The target is a histidine kinase from Methanothermobacter, possibly a single domain of it: MSMSMIHEKLYRSENLSDIDVRGYIEGLVRSIMFSYQKPDQRVDVRFDLDDVKLNIDTIMPLGLIINELVTNAFKYAFPNGDGELLVSLKRRGDNFVLRVADNGVGLPSDFSLDNLRSLGMLLVRNLTGQLDGTLEYTSGSGTEFQIEFSEIRYAERF

The binder is a nanobody, numbered here simply from the first residue of its chain: EVQLLESGGGLVQAGDSLRLSCAASGRTSSIKDTGWFRQAPGKEREFVAAITSDGGTKYYADSVKGRFTISRDNAKNTVYLQMNSLKPEDTAIYYCAASLEDLYLKAFYASDYGYWGQGTQVTVSS

Folding the sequences together gives this model.
Amino acid sequence: MSMSMIHEKLYRSENLSDIDVRGYIEGLVRSIMFSYQKPDQRVDVRFDLDDVKLNIDTIMPLGLIINELVTNAFKYAFPNGDGELLVSLKRRGDNFVLRVADNGVGLPSDFSLDNLRSLGMLLVRNLTGQLDGTLEYTSGSGTEFQIEFSEIRYAERF
Amino acid sequence: EVQLLESGGGLVQAGDSLRLSCAASGRTSSIKDTGWFRQAPGKEREFVAAITSDGGTKYYADSVKGRFTISRDNAKNTVYLQMNSLKPEDTAIYYCAASLEDLYLKAFYASDYGYWGQGTQVTVSS
């Protein structure tokens, strides 16, 4: 199932202000896995998702963030084929915390990161800003992104 | 044109906390990224944490995630490293570094920072 098909299902939802985030994230991540996991790659995908509802204006940028982070994990984190990927969404007070973490290889020891990975990081930073959030990036013997954000609310202008 | 001064180091016991400060002066409005690196005796300088000038993105080495927190105070041109649950392995000279360019993933690499402080010693006894 492509990302476009998953997002189309969101727009056909009966309540765009109250979307089931658990079902959305699981579907999206499994679609990415189907598209990007190599035949000899064995990545154990684990979910730790609170049962929360978010409006469409929040879930759209969240989905784009997840797509970039999870795709990067399958492309870069497991050159030897095996590993684990955790996708987590937890409520923290009035905010939410998304985690995408792998136990793969971290950043390379040399300086030769390509421009596409830099552009991907720019995209994630911009989308995090749309969510009025903050981003934490951890690297070493694996990689973790943690994004704390709030649901988008539009004030009535009058 | 940018000067960095670290403070807050010292001798503590395992499990204790310390807060390091990096005060910037000079062309501080041009700083895009500020980072902390550390060098233990006989080892290469290693990345600890970094923060963007707007505070919206933070970077951590996995060895310190959950224990160290980087933050900034824009009014004071100061970046902080709150170090909790200190371990003997955290013993090192801690250096503050700054870049006038957005580093993105290059924030993890010391060679990309153009400005450095003289360092502050942190010693954690067992």

Histidine kinases are signaling enzymes that pass phosphate from ATP to one of their own histidines. The site used here combines three surfaces of the target: a strand running from T134 to S139, a helical patch that includes M121, L122 and R125, and loops around L107 to F111 and R117.

In the starting model, the binder's CDR2 and the framework just after it lay along the strand. The backbones of G56, K58, Y60 and D62 paired with the backbones of L135, Y137 and S139. The side chain of D62 hydrogen-bonded to S141, and K65 formed a salt bridge with E136. CDR3 covered the rest: Y104 sat against L122 and R125, L105 against L113, M121 and Y137, F108 against L107, Y137 and S139, and Y109 against F111.

Every structure and every outcome below was computed from modeled complexes, not measured, so whether any of these designs truly binds is unknown. Each step started from the best design so far, called the parent sequence.

**Step 1: L105E**

The mutation was L105E, in CDR3. Think of L105E as a predicted upgrade to binding, and it was carried forward. L105 had made greasy contacts with the target's L113, M121 and Y137. E105 gave up L113 but stayed against M121 and Y137, hydrogen-bonded to Y137, and formed a salt bridge with R117. The likely reason is charge: a negative side chain suits a spot beside an arginine.

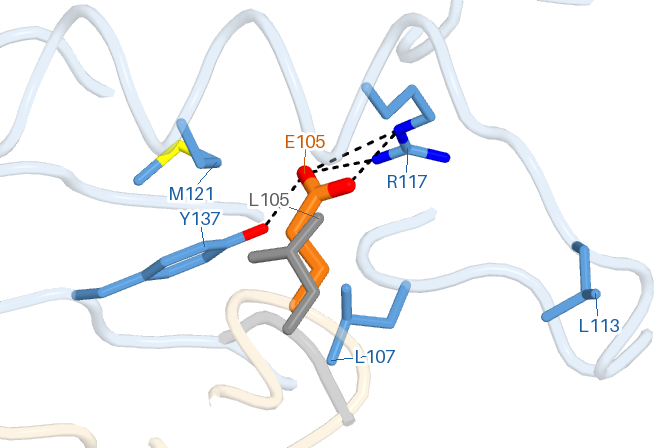
L105E in close-up, with the old side chain in gray, the new one in orange and the target's L107, L113, R117, M121 and Y137 in blue. These views use one predicted model apiece and draw its polar contacts as dashes; only those that persist from model to model count as bonds in the text.

**Step 2: K106E**

The next mutation, K106E, was at the neighboring CDR3 position. In the K106E variant, recognition of the target was predicted to be far poorer, so the parent sequence stayed as it was. K106 had rested against the target's L113. With E106, the model no longer settled on a reliable placement, so there were no new contacts to read. Losing one contact hardly explains so large a drop, and the cause stays open.

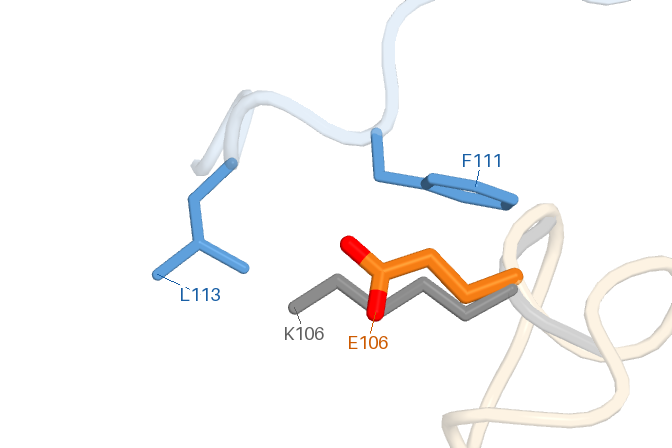
K106E laid onto the earlier design's pose, with the target's F111 and L113.

**Step 3: G56V and F108R**

Two mutations came together: G56V in CDR2 and F108R in CDR3. The G56V, F108R variant showed much poorer predicted binding and was dropped. In the parent sequence, G56 paired with L135 backbone to backbone, while F108 lay against L107, Y137 and S139 of the target. Neither new residue could be placed with confidence. This pair alone cannot say which mutation did the harm.

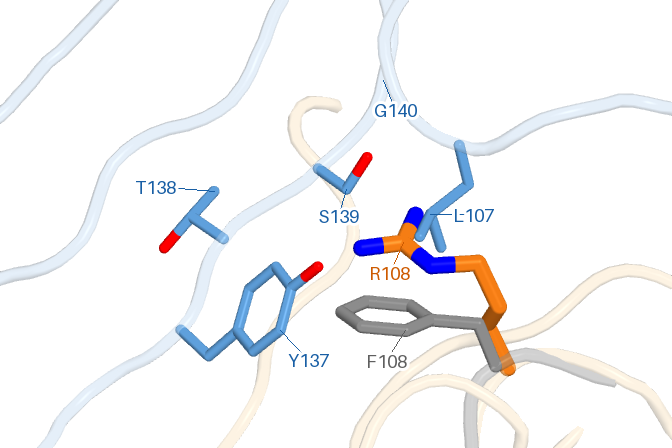
F108R laid onto the earlier design's pose, with the target's L107, Y137, T138, S139 and G140.

**Step 4: S111E**

S111E changed a CDR3 residue at the edge of the interface. For the binder carrying S111E, the association with the target was predicted to be on par with the parent sequence, which was kept. S111 had only grazed the target's F111, and E111 made no lasting contact. A position that touches so little probably has little to lose.

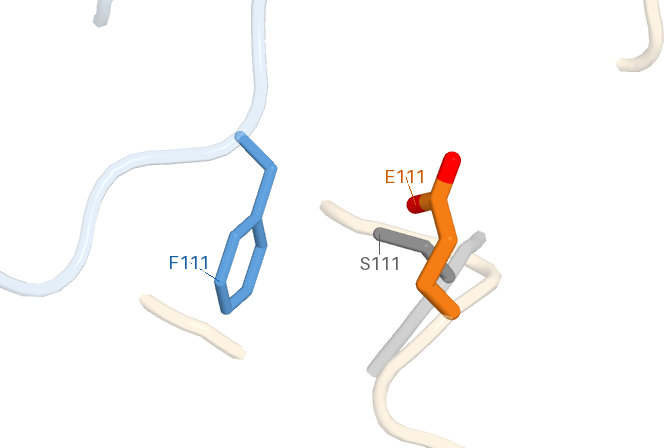
S111E in close-up, with the target's F111.

**Step 5: F108I and Y109V**

Two adjacent CDR3 aromatics were replaced, by F108I and Y109V. The double variant, set against the parent sequence, was predicted to be a much weaker binder of the target, and it was not kept. I108 held on to L107 but lost Y137 and S139. Y109 had packed against L107 and F111 and hydrogen-bonded to the backbone of P108; V109 only brushed P108 and S109. Elsewhere, the binder's D62 lost its bond to S141, E105 lost its bond to Y137, and K65 traded its salt bridge with E136 for one with E144. Smaller, non-aromatic side chains probably covered this surface less well, though the two mutations cannot be separated.

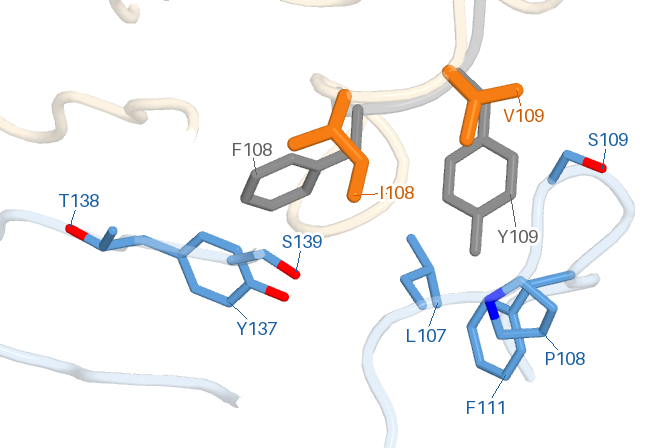
F108I and Y109V in close-up, with the target's L107, P108, S109, F111, Y137, T138 and S139.

**Step 6: Y104H**

Y104H altered the CDR3 residue facing the helical patch. Affinity annotation (Y104H): a predicted decline from the parent sequence, which was retained. Y104 had packed against M121, L122 and R125. H104 kept R125 and added a hydrogen bond to it, but lost M121 and L122; the binder's Y60 also gained contact with T138. Histidine is smaller and more polar than tyrosine, which may suit the two greasy residues less.

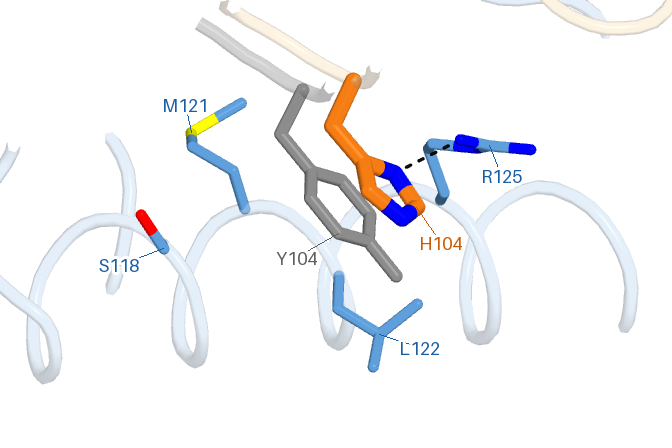
Y104H in close-up, with the target's S118, M121, L122 and R125.

**Step 7: Y104V, F108Y and Y109F**

Three CDR3 mutations were combined: Y104V, F108Y and Y109F. Think of the trio as a large predicted downgrade to binding; the parent sequence stayed. None of the three new side chains had a dependable position, so the parent's contacts with the helical patch, with Y137 and with the P108 loop could not be traced into the variant. The loss belongs to the set, not to any one member.

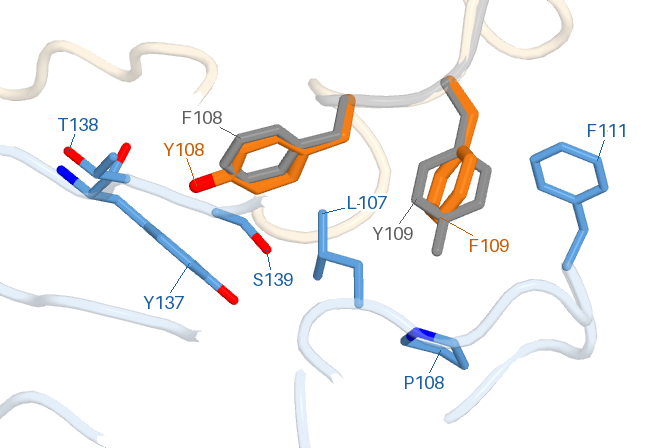
F108Y and Y109F laid onto the earlier design's pose, with the target's L107, P108, F111, Y137, T138 and S139.

**Step 8: K58R, Y104F and E105L**

This step joined K58R in CDR2 with Y104F and E105L in CDR3. In the triple variant, recognition of the target was predicted to be far poorer, and nothing was carried forward. R58 kept the backbone pairing with L135 and Y137 and gained a salt bridge with E136. F104 kept all of Y104's packing. L105 touched F111, M121 and Y137, but the salt bridge with R117 and the hydrogen bond to Y137 were gone. That lost charge pairing is a plausible cause, though the three were not tested apart here.

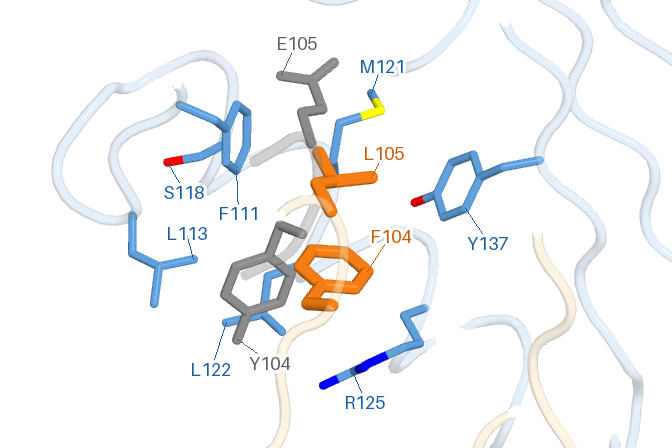
Y104F and E105L in close-up, with the target's F111, L113, S118, M121, L122, R125 and Y137.

**Step 9: T52D**

T52D placed an acid in CDR2. The T52D variant showed much poorer predicted binding, and the parent sequence was kept. T52 had made only slight contact with the target's R125, and D52 had no trustworthy placement. An acid near an arginine might look promising on charge alone, so the contacts do not explain this result.

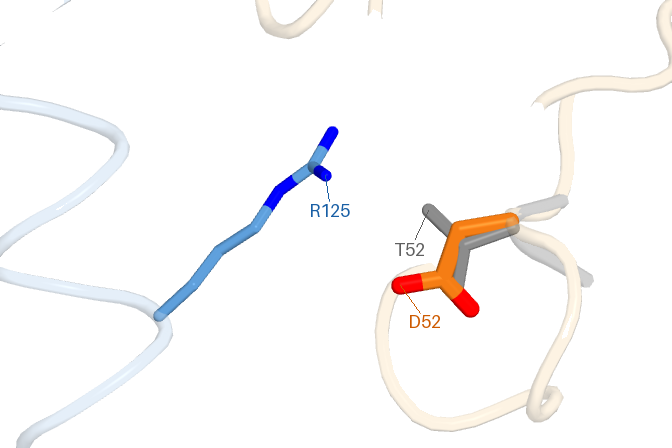
T52D laid onto the earlier design's pose, with the target's R125.

**Step 10: F108R**

F108R was now tried without G56V. For the binder carrying F108R, the association with the target was predicted to be strongly disfavored relative to the parent sequence, which did not change. R108 had no reliable position in place of the ring that had met L107, Y137 and S139. So F108R was harmful enough by itself, and step 3 says little about G56V. A charged chain is probably a poor stand-in for an aromatic one here.

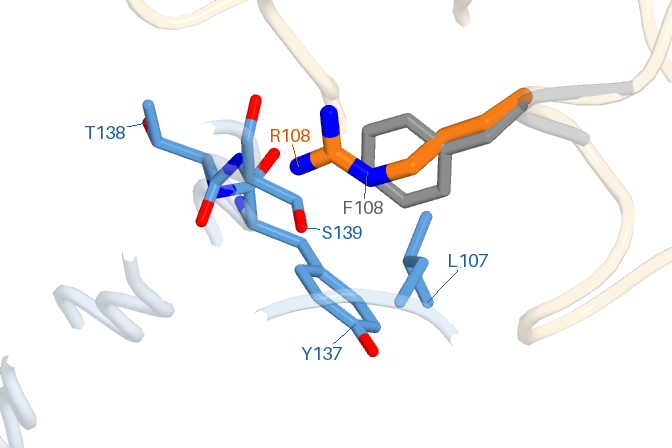
F108R laid onto the earlier design's pose, with the target's L107, Y137, T138 and S139.

**Step 11: E105W**

E105W put a large aromatic where E105 had been. The E105W variant, set against the parent sequence, was predicted to be a much weaker binder of the target and was set aside. W105 could not be placed reliably. Tryptophan carries no charge to pair with R117, which probably contributed.

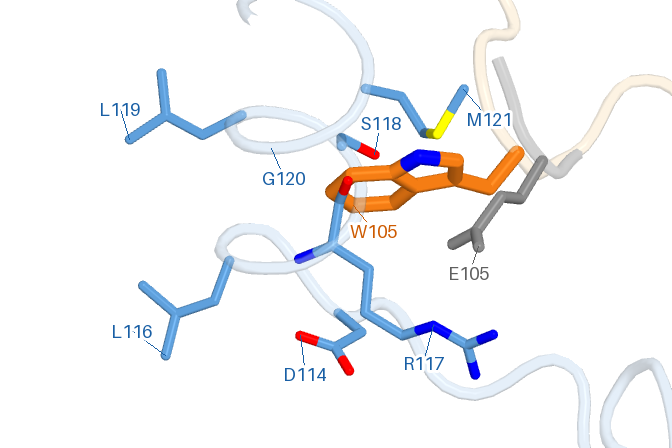
E105W laid onto the earlier design's pose, with the target's D114, L116, R117, S118, L119, G120 and M121.

**Step 12: T34M and E105L**

T34M in CDR1 was paired with E105L. Affinity annotation (T34M, E105L): a large predicted decline from the parent sequence, which stayed in place. Residue 34 made no steady contact with the target before or after. L105 regained L113 and kept M121 and Y137, but lost the salt bridge with R117, and the binder's D102 lost its own with R125. Losing charge pairs with two target arginines fits the decline, though T34M may have played a part.

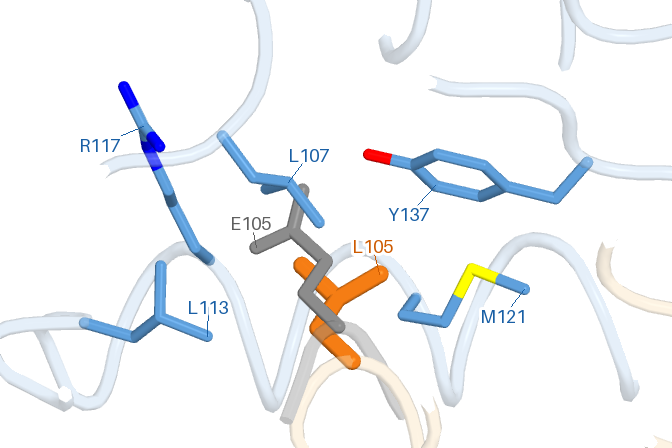
E105L in close-up, with the target's L107, L113, R117, M121 and Y137.

**Step 13: G56R, K106E and S111E**

Three mutations came together: G56R in CDR2, and K106E and S111E in CDR3. Think of this trio as a predicted upgrade to binding; all three were carried forward. R56 kept the backbone pairing with L135, while its side chain formed a salt bridge with D132 and a hydrogen bond to the backbone of G133. E106 and E111 made only light contact with L113 and F111, and Y109 gained contact with S109. The new charge pair with D132 may well have helped, but G56R was never tested alone. K106E had been harmful alone in an earlier parent, so its effect seems to depend on its surroundings.

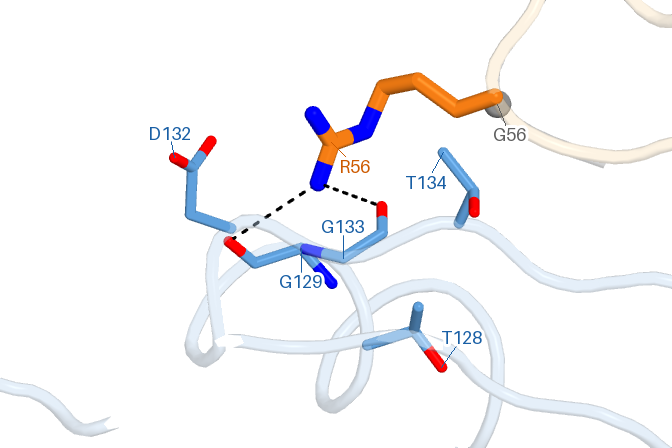
G56R in close-up, with the target's T128, G129, D132, G133 and T134.

**Step 14: S30A and D112G**

S30A in CDR1 was combined with D112G in CDR3. In the S30A, D112G variant, recognition of the target was predicted to be better, and both mutations were carried forward. Residue 30 had no steady contact with the target in either version, and D112 had only skimmed F111, a touch that G112 lost. Nearby, E106 now rested against F111, while Y109 let go of S109. These small shifts do not clearly explain the gain.

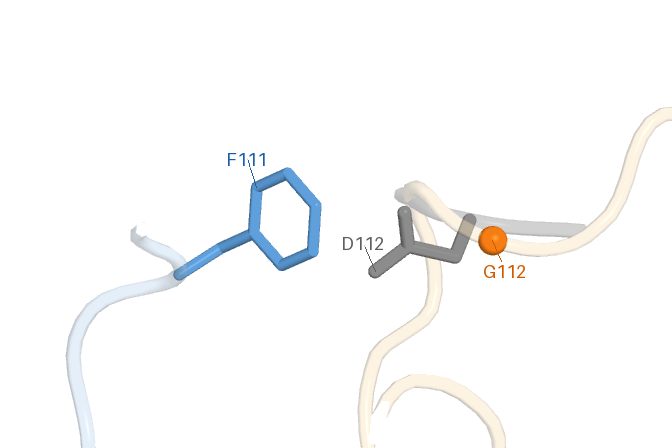
D112G in close-up, with the target's F111.

**Step 15: E105L and E111S**

Two CDR3 glutamates were replaced, by E105L and E111S. The double variant showed poorer predicted binding, and the parent sequence stood. L105 still packed against R117, M121 and Y137 and added F111, but E105's salt bridge with R117 and its hydrogen bonds to Y137 and the backbone of R117 were lost. S111 lost E111's contact with F111, while Y109 gained L107. The missing charge pair at R117 is again a likely factor, though E111S may have contributed.

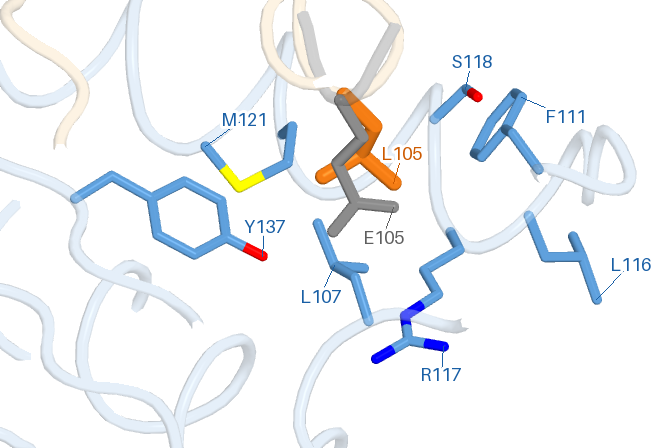
E105L in close-up, with the target's L107, F111, L116, R117, S118, M121 and Y137.

**The design that came out ahead**

The best design was the one from step 14, which carries S30A, G56R, L105E, K106E, S111E and D112G and is predicted to bind far better than the start: EVQLLESGGGLVQAGDSLRLSCAASGRTSAIKDTGWFRQAPGKEREFVAAITSDGRTKYYADSVKGRFTISRDNAKNTVYLQMNSLKPEDTAIYYCAASLEDLYEEAFYAEGYGYWGQGTQVTVSS

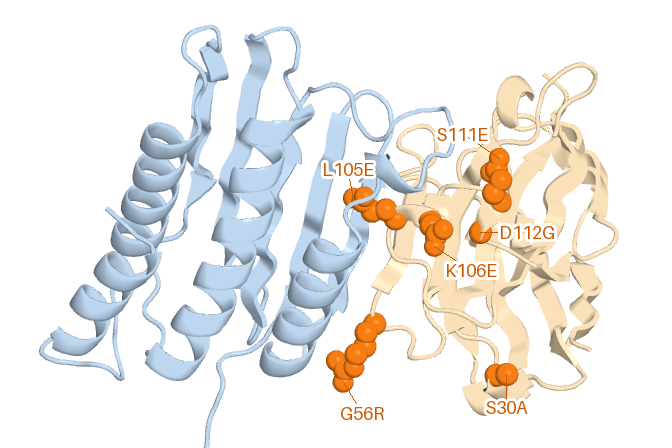
The whole final complex, with the target in pale blue, the binder in pale orange and the side chains that differ from the start as orange spheres.

**What this target wants from a binder**

The predictions favor a binder that pairs with the strand through the backbones of residues 56, 58, 60 and 62, with D62 reaching S141 and K65 meeting E136. Those last two were never mutated, so their value is inferred from contacts alone.

Position 105 gives the clearest lesson. It wants an acid facing the target's R117: glutamate beat leucine directly, tryptophan did far worse, and every later return to leucine, always with company, lost ground. Position 108 favors phenylalanine against L107 and Y137, and arginine should be avoided there. Position 104 favors tyrosine over histidine against M121 and L122; phenylalanine kept the packing but was never tested alone. Y109 is best left in place, though its replacements were only tried alongside others.

At position 56, arginine is promising because it can reach D132, but its share of the credit is unproven. Aspartate at position 52 is best avoided, even with R125 close by. Position 106 calls for care, since the same glutamate failed in one setting and was accepted in another.